Substitutions at the interface between a nanobody and NinB

The nanobody covers a largely helical surface of the NinB protein. A short loop joins two helical stretches there, and a more distant helical segment lies alongside them, presenting a mixture of hydrophobic and charged side chains. The structures are computed, and every effect on binding is a judgment drawn from a predicted interface, not a measurement.

Target sequence: MKARLHDLSLARDGGYLLTIATRENVGTLYDELHEVDVDVTVKKHREKRSLDANAYSWVLLDKLAEATGTTKSEIYRREVRDVGGNTETVCVREKAVKKLCDGWNKNGIGWQTEVMDSKIDGCKNVVLYYGSSTFDTRQMSRLIDNIVQDCKELGIETLTPQQLDALKEEWGR

Starting nanobody sequence: DVQLQESGGGLVQAGGSLRLSCAASGSLLSFYIVGWWRQAPGKEREFVARIRGETDTYLADSVKGRFTISIDSAENTLALQMNRLKPEDTAVYYCFAWGRKAYWGQGTQVTVSS

Computed backbone of the complex, before any changes:
Amino acid sequence: MKARLHDLSLARDGGYLLTIATRENVGTLYDELHEVDVDVTVKKHREKRSLDANAYSWVLLDKLAEATGTTKSEIYRREVRDVGGNTETVCVREKAVKKLCDGWNKNGIGWQTEVMDSKIDGCKNVVLYYGSSTFDTRQMSRLIDNIVQDCKELGIETLTPQQLDALKEEWGR
Amino acid sequence: DVQLQESGGGLVQAGGSLRLSCAASGSLLSFYIVGWWRQAPGKEREFVARIRGETDTYLADSVKGRFTISIDSAENTLALQMNRLKPEDTAVYYCFAWGRKAYWGQGTQVTVSS
């Protein structure tokens, strides 16, 4: 917990009394622990930059990549494909497929294509996957939830549900 | 639910070869990644090799050039060909498959004697 050192005095039995002031409610903590020995750590408070959801997602992708012998970019591409609601399908002439796919993929690592057969002779259907830079709040939430679930399946430690919900709220801003 | 069963482990002399096989109750090609991990006594489990689809292989540096990973899609089996085995390759070898869920085999013992 965050607190301020309020006072230091000598106890009547020759020890020291260190008084710590906090705005947090510590009544339950005191009631549970005042009769037993406790370990106490006091260290200088440092402002810590909060992880944003994007930074956290890349930390997890890196751990997933290490655990599976692949790259964080390849794991990311898979996660983006699985989000849902980030696709558009176009029908193009077969000779234009390569140029379309190459141009689309250059927008970023999450900008992907899938080529499928078309009922129209000389054409192919191309599914275009938008990268995460275009995601709304719901898509971003699904992306990190999927990444977190994959980590849990592989025994990789993740934030608690409460911490994750807080990150997702910041993300939506 | 997918079950994975390894076979082909055993005792082999250094410099020898061994082929591990992993049978699956569901299609191995339906997973994102299938592969092999190993655990030596008193050590953490470590990555050995994985394959995506039928051709996208990646092997740990310690086994590159000696081990080969493959899928037999007709038999629905994952294989690990281990050549020029060393005593440090001694471990329990685990098959794994990962899509949204991760599945692990029970492991097969490989022992390489000097």
């Amino acid at each position: 917990m965050k607190a301020r050192l309020h006072d230091l005095s000598l106890a009547r039995d020759g020890g020291y009394l260190l008084t710590i002031a906090t705005r947090e409610n510590v009544g339950t903590l005191y009631d549970e622990l005042h009769e037993v020995d406790v370990d106490v750590t006091v260290k200088k408070h440092r402002e810590k930059r909060s992880l944003d959801a994007n930074a956290y997602s890349w930390v997890l992708l890196d751990k997933l990549a290490e655990a599976t012998g692949t790259t964080k970019s390849e794991i990311y591409r898979r996660e983006v494909r699985d989000v849902g609601g980030n696709t558009e399908t176009v029908c193009v002439r077969e000779k234009a497929v390569k140029k379309l796919c190459d141009g689309w993929n250059k927008n970023g690592i999450g900008w992907q294509t899938e080529v499928m057969d078309s009922k129209i002779d000389g054409c192919k259907n191309v599914v275009l996957y938008y990268g995460s830079s275009t995601f709304d709040t719901r898509q971003m939430s699904r992306l990190i939830d999927n990444i977190v679930q994959d980590c849990k399946e592989l025994g990789i430690e993740t934030l608690t549900p409460q911490q994750l919900d807080a990150l997702k709220e910041e993300w939506g801003r | 639910d997918v079950q994975l069963q390894e076979s082909g482990g055993g005792l082999v002399q250094a410099g020898g070869s061994l082929r591990l096989s992993c049978a699956a109750s569901g299609s191995l090609l339906s997973f994102y990644i299938v592969g092999w991990w190993r655990q030596a006594p008193g050590k953490e489990r470590e990555f050995v090799a994985r394959i995506r689809g039928e051709t996208d292989t990646y092997l740990a540096d310690s086994v590159k050039g000696r081990f080969t990973i493959s899928i037999d899609s007709a038999e629905n089996t994952l294989a690990l060909q281990m050549n020029r085995l060393k005593p440090e390759d001694t471990a329990v070898y685990y098959c794994f498959a990962w899509g949204r869920k991760a599945y692990w085999g029970q492991g097969t013992q490989v022992t390489v004697s000097s």

Residues are numbered sequentially along each chain, without an antibody numbering scheme. In the starting model, the binder's framework and CDR2 meet the target around the Gly69 and Thr70 loop, CDR1 lies against the helix that follows, and CDR3 reaches across to the target's Asp150, Glu153 and Leu154. Each design is compared with the parent sequence, meaning the best sequence found up to that point.

Carrying W98Y, the binder is predicted to be impaired in binding relative to the parent sequence. Trp98 of CDR3 packs against the target's Leu64, Thr68, Ile75, Asp150 and Leu154, whereas the tyrosine design cannot be placed on the target with confidence. A smaller, more polar ring presumably fills this mostly hydrophobic site less well, and tryptophan is kept.

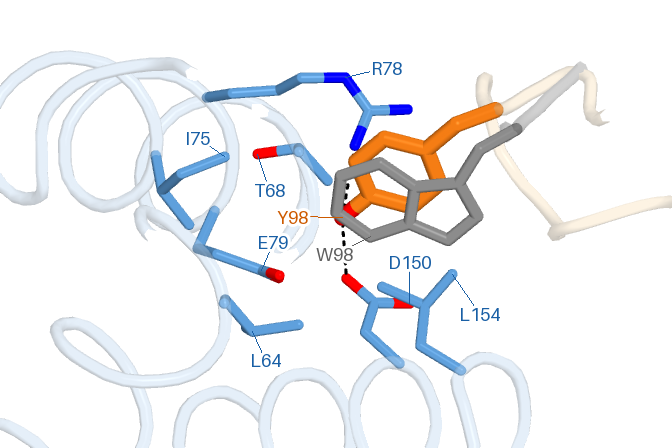
W98Y beside the target's Leu64, Thr68, Ile75, Asp150 and Leu154, with the old side chain in gray, the new one in orange and target residues in blue. These views use one predicted model apiece and draw its polar contacts as dashes; the text follows the consensus of the predictions, so the two can differ.

R100Y is computed to be unfavorable for binding to the target. Arg100, also in CDR3, forms salt bridges with the target's Glu79, Asp82 and Asp150, despite lying near the like charge of the target's Arg78. With tyrosine, no reliable pose emerges, plausibly because a neutral ring cannot complement the acidic cluster. Arginine stays.

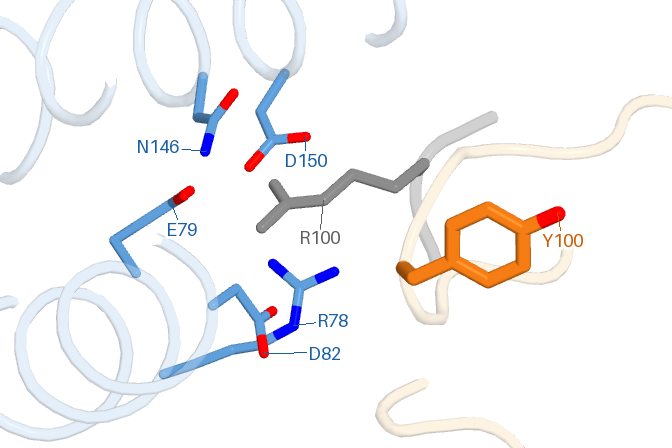
R100Y with the target's Arg78, Glu79, Asp82 and Asp150.

Y58L probably makes no difference to predicted binding. Tyr58 of CDR2 rests on the target's Gly69, which leucine only grazes, and the binder's Ala102 also stops packing against the target's Glu153. Neither contact seems to contribute much, but without a gain the substitution is not adopted.

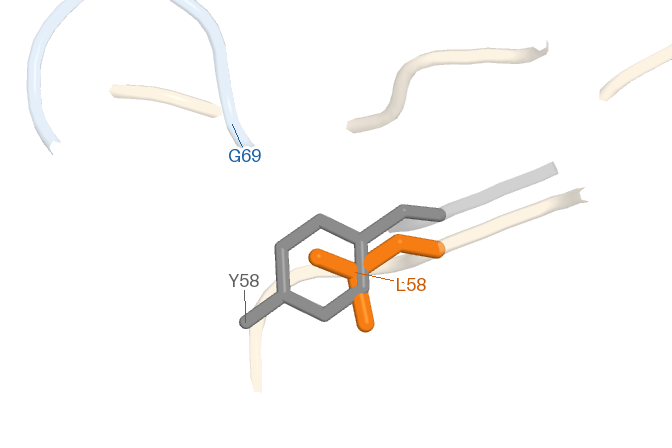
Y58L next to the target's Gly69.

In the presence of R100K, modelled binding appears unaffected. Lysine gives up the salt bridges of the binder's Arg100 and only brushes the target's Arg78 and Asp150. This suggests that a positive charge near the acidic cluster matters more than the exact pairing. The parent sequence retains arginine.

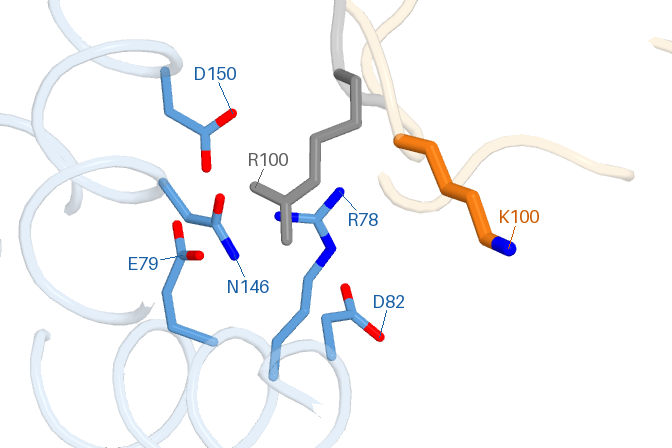
R100K with the target's Arg78, Glu79, Asp82 and Asp150.

In this binder, V34T is not expected to alter binding. Neither valine nor the similarly shaped threonine makes persistent contact with the target from this CDR1 position, so the added hydroxyl has no evident partner there. Valine remains.

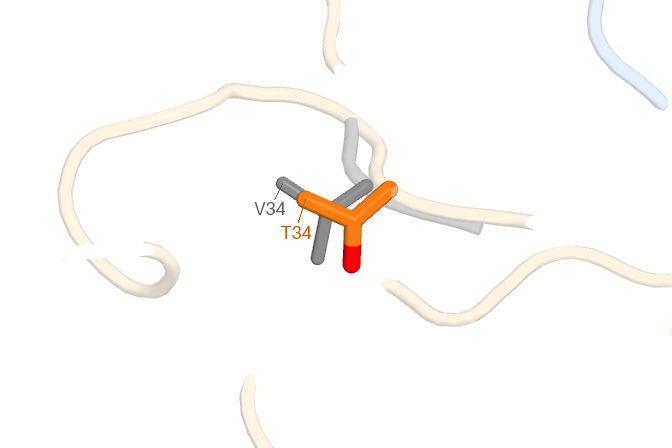
V34T, with no target residue near enough to be drawn.

After R52G, the binder is predicted to hold the target more tightly than the parent sequence does. Arg52 of CDR2 packs against the target's Glu74 and forms a salt bridge with it, while glycine makes no lasting contact. The binder's Tyr32 now packs on and hydrogen-bonds to Glu74, and the backbone of the binder's Glu54 bonds to it as well, although Trp98 loses its packing on the target's Leu64. Removing the long side chain may let its neighbors settle around Glu74, outweighing the lost salt bridge. This design becomes the parent sequence.

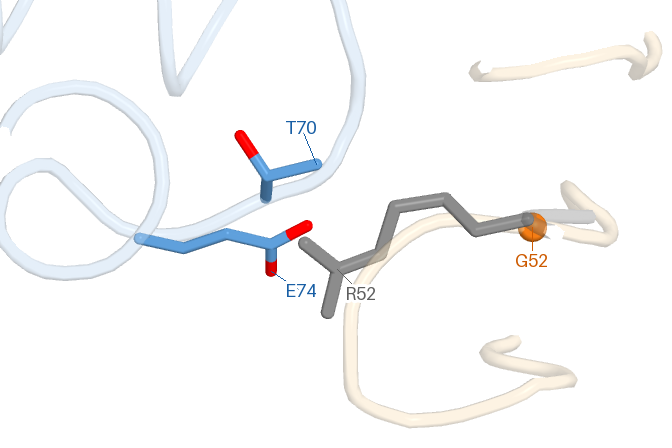
R52G near the target's Thr70 and Glu74.

With R100L, the binder is expected to be impaired in binding compared with the new parent sequence. Leucine replaces the salt bridges to the target's Glu79, Asp82 and Asp150 with glancing contacts to its Arg78, Asp150 and Glu153, and the binder's Arg50 ceases to pack on the target's Gly69. A hydrocarbon side chain seems ill suited to such charged surroundings, and it is not retained.

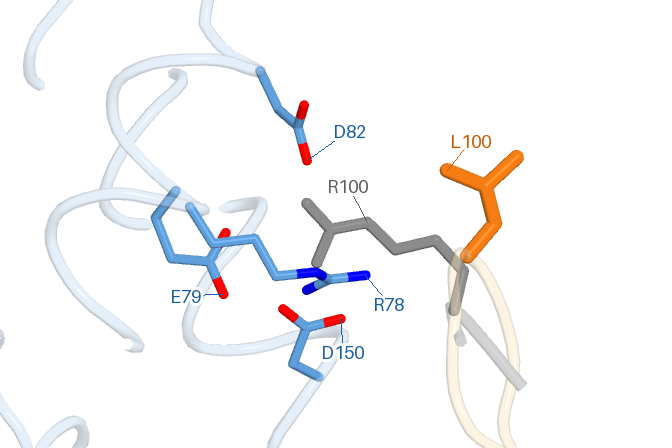
R100L with the target's Arg78, Glu79, Asp82 and Asp150.

A102K is predicted to be strongly unfavorable. Ala102 of CDR3 hydrogen-bonds through its backbone to the target's Glu153, and the lysine design yields no trustworthy pose. Although nearby acidic residues might seem to invite a lysine, there may be too little room for a long side chain where the backbone approaches so closely. Alanine is kept.

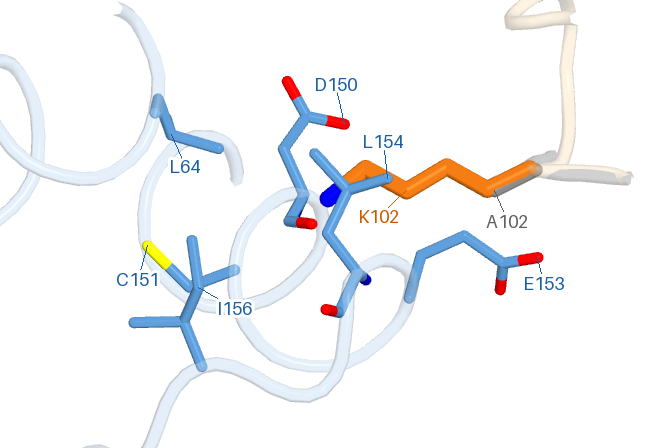
A102K laid onto the earlier design's pose, with the target's Leu64, Asp150, Glu153 and Leu154.

R100Y, now in the Gly52 background, probably impairs binding severely, according to the model. Tyrosine makes only marginal contact with the target's Arg78 and Glu153, and the arginine's salt bridges are gone. Packing of the binder's Tyr32 on the target's Glu74 and of Arg50 on Gly69 also disappears, suggesting that losing the charge loosens the interface beyond CDR3. The parent sequence stands.

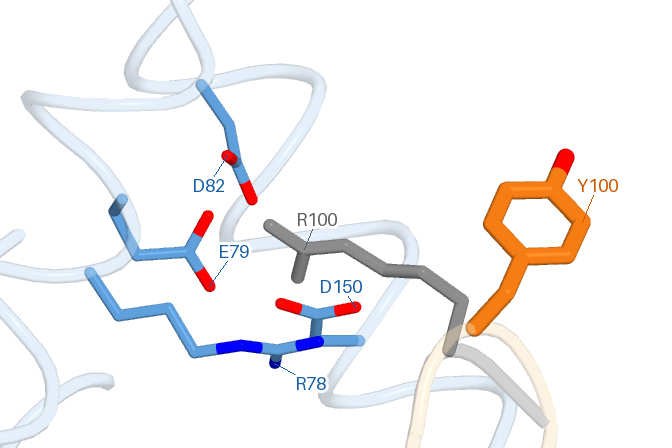
R100Y in the Gly52 background, with the target's Arg78, Glu79, Asp82 and Asp150.

In the presence of E54Q, computed binding appears diminished. Glu54 of CDR2 forms a salt bridge with the target's Arg77, and it packs on and makes a backbone hydrogen bond to the target's Glu74 despite their like charges. Glutamine merely skims the target's Arg77 and Arg81. The binder's Tyr32 trades its hold on Glu74 for a bond to that residue's backbone, while Trp98 regains the target's Leu64. Glutamine appears to keep the bulk of glutamate without its useful interactions, and it is set aside.

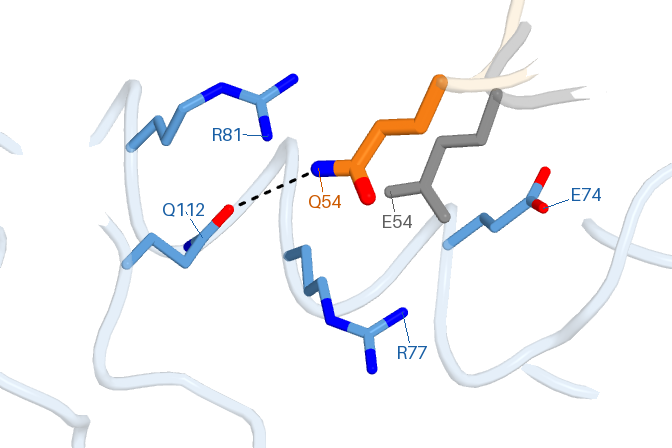
E54Q with the target's Glu74, Arg77 and Arg81.

In this binder, F96L is predicted not to alter binding. Phe96 of CDR3 packs against the target's Leu154, and leucine does the same, so hydrophobic contact seems sufficient without an aromatic ring. Phenylalanine stays in the parent sequence.

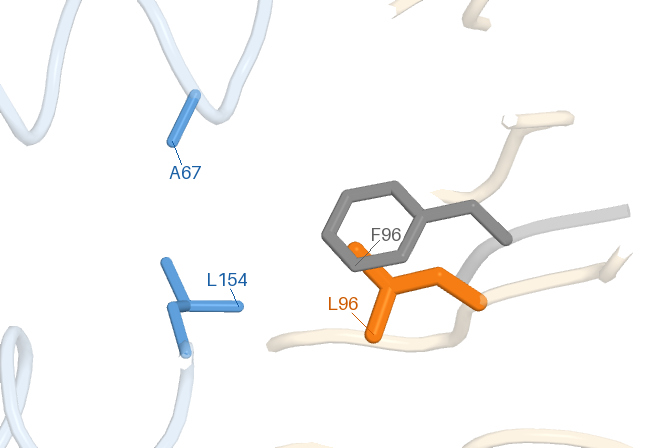
F96L beside the target's Ala67 and Leu154.

After Y32L, the binder is expected to hold the target about as tightly as the parent sequence does. Leucine at this CDR1 position keeps the tyrosine's packing on the target's Arg78 but loses its hydrogen bond and packing with the target's Glu74. Meanwhile the binder's Phe96 shifts from the target's Leu154 to Thr68, and Arg100 gains packing on Arg78. These changes may offset one another, and tyrosine is retained.

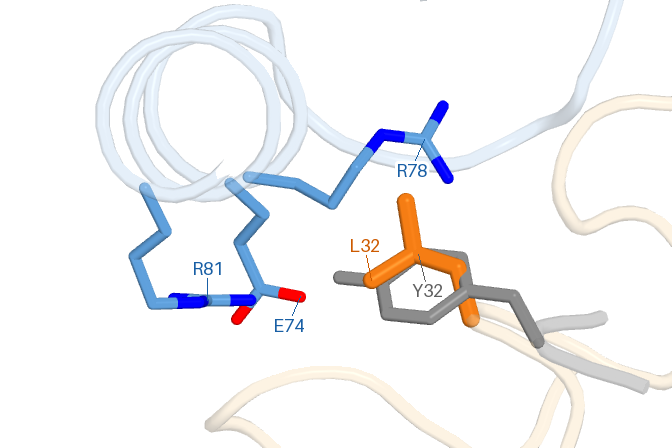
Y32L with the target's Glu74, Arg78 and Arg81.

Carrying G53H, the binder is modelled as impaired in binding relative to the parent sequence. Gly53 of CDR2 lies just within reach of the target's Glu74, whereas histidine lightly touches the target's Arg81. The binder's Tyr32 and Glu54 lose their earlier contacts with Glu74. New hydrogen bonds from Tyr32 to the Glu74 backbone and from the binder's Arg50 to the target's Thr70, with added packing of Arg100 on Arg78, do not appear to compensate. The ring may disturb the fit of CDR2, and glycine is kept.

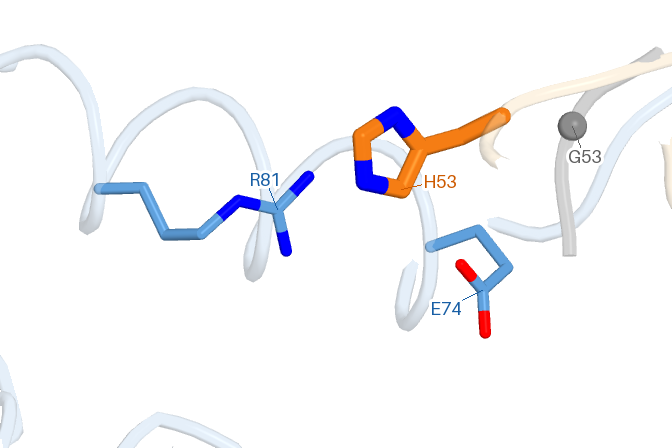
G53H with the target's Glu74 and Arg81.

R50Q is computed to be highly unfavorable. Arg50 of CDR2 hydrogen-bonds to the backbone of the target's Gly69 and packs on Gly69 and Thr70. With glutamine, the complex has no dependable pose. Glutamine can donate hydrogen bonds, but it may lack the reach or charge needed to secure this loop, so arginine remains.

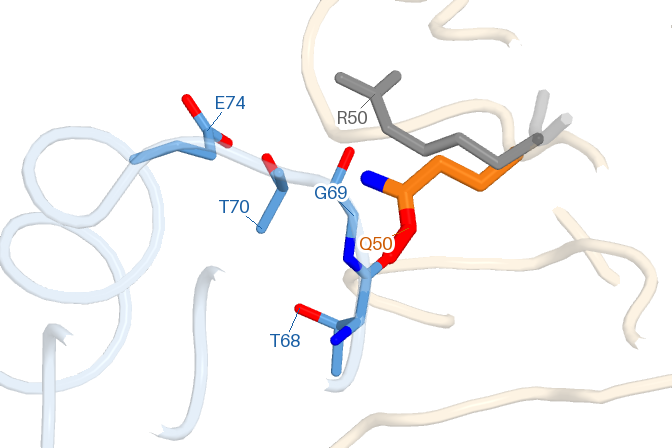
R50Q with the target's Thr68, Gly69, Thr70 and Glu74.

R100I probably impairs binding, the prediction indicates. Like leucine, isoleucine forfeits the salt bridges and scarcely meets the target's Arg78, Asp150 and Glu153, and the binder's Arg50 again loses its packing on the target's Gly69. The different branching does not help, consistent with a need for positive charge, and the substitution is dropped.

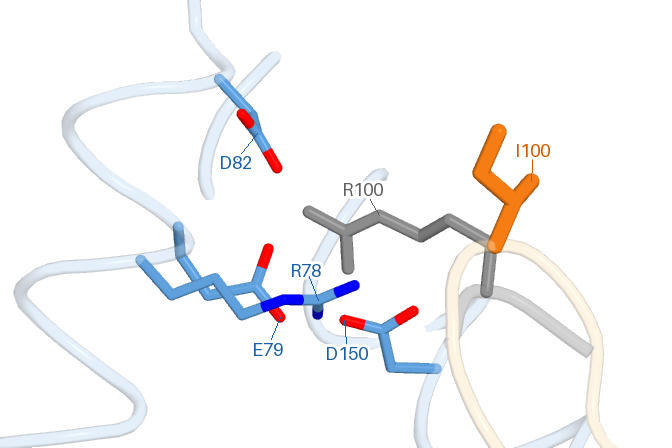
R100I with the target's Arg78, Glu79, Asp82 and Asp150.

In the presence of R50L, predicted binding appears greatly diminished. A leucine side chain cannot reproduce the hydrogen bond from the binder's Arg50 to the target's Gly69 backbone, and the model finds no convincing placement. Hydrophobic bulk seems no replacement for a long, charged donor, and the parent sequence is unchanged.

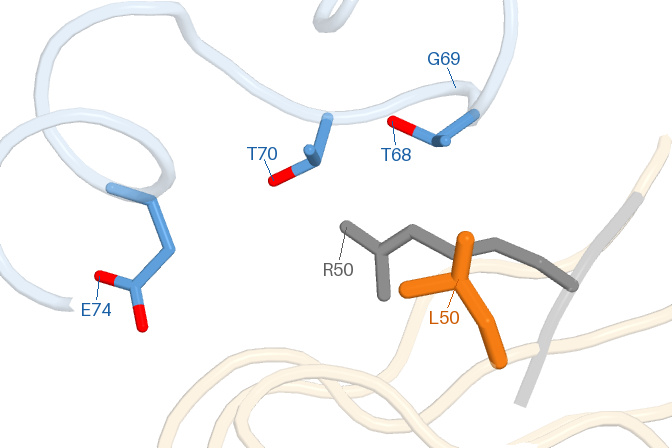
R50L with the target's Thr68, Gly69, Thr70 and Glu74.

In this binder, E54G is predicted to boost binding. Glycine gives up the glutamate's salt bridge with the target's Arg77 and retains only slight contact with the target's Glu74, ending the close approach of like charges. The backbone of the binder's Gly53 now hydrogen-bonds to the target's Thr70, and Phe96 gains packing on the target's Thr68. The binder's Tyr32 trades its Glu74 contacts for a bond to that residue's backbone, and Arg50 stops packing on Gly69. Because glutamine also removes the charge yet fares worse, the benefit more likely comes from glycine's small size or flexibility, which may let CDR2 approach the target loop. This design becomes the parent sequence.

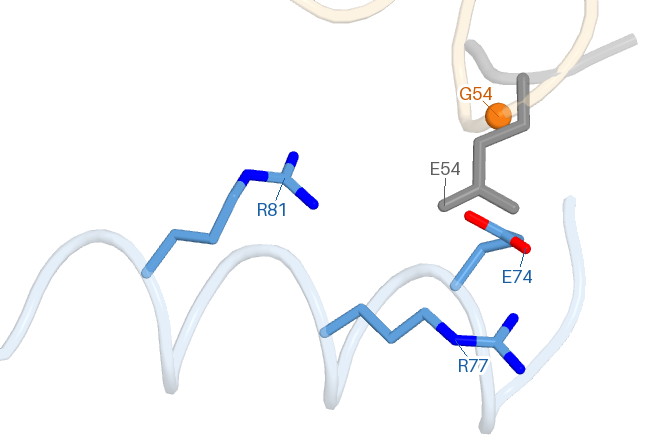
E54G with the target's Glu74, Arg77 and Arg81.

After R50L in the Gly54 background, the binder is expected to hold the target far more loosely than the parent sequence does. The binder's Arg50 here still bonds to the target's Gly69 backbone and packs on Thr70, and leucine again leaves the pose unresolved. The new bond from the binder's Gly53 apparently cannot stand in for the arginine, which is kept.

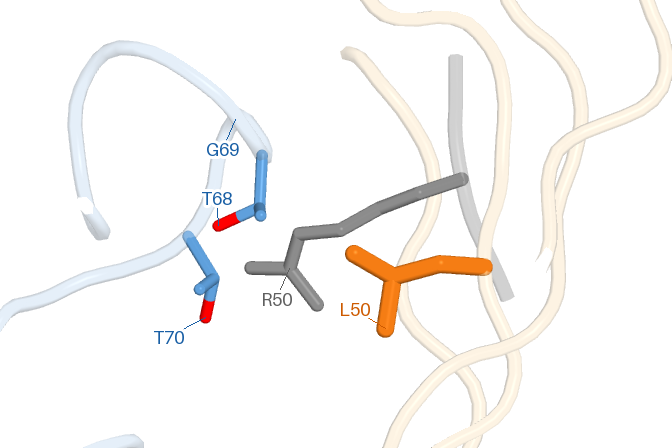
R50L in the Gly54 background, with the target's Thr68, Gly69 and Thr70.

The best design overall carries R52G and E54G. It is predicted to bind far better than the starting nanobody, although its interface is modelled with only moderate confidence.

Final nanobody sequence: DVQLQESGGGLVQAGGSLRLSCAASGSLLSFYIVGWWRQAPGKEREFVARIGGGTDTYLADSVKGRFTISIDSAENTLALQMNRLKPEDTAVYYCFAWGRKAYWGQGTQVTVSS

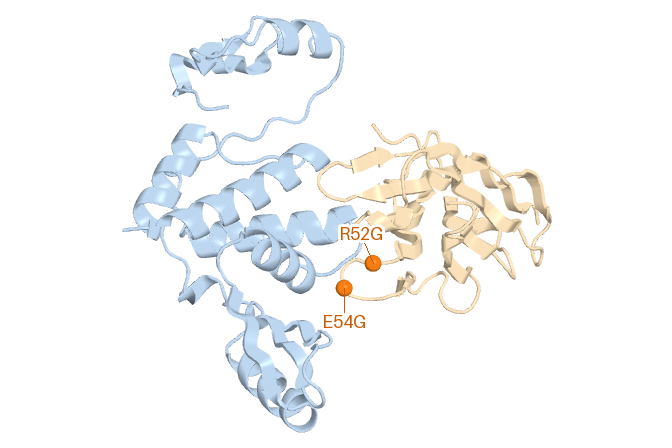
The whole final complex, with the target in pale blue, the binder in pale orange and the side chains that differ from the start as orange spheres.

Against this surface of NinB, the predictions favor a binder with arginine at position 50 to engage the target's Gly69 and Thr70 loop, and tryptophan at 98 to cover the patch around the target's Thr68, Ile75 and Leu154. Position 100 calls for a positive charge, arginine or lysine, near the target's Glu79, Asp82 and Asp150. Small residues are preferred where the binder's backbone nears the target, with glycine at 52, 53 and 54 and alanine at 102. Binder positions 32, 58 and 96 each tolerate leucine, and 34 tolerates threonine, without a predicted gain. The models argue against uncharged replacements at 50 or 100, tyrosine at 98, histidine at 53, glutamine at 54 and lysine at 102. They also caution against preserving every salt bridge, since both adopted substitutions give one up while a neighboring stretch of binder backbone gains a hydrogen bond to the target.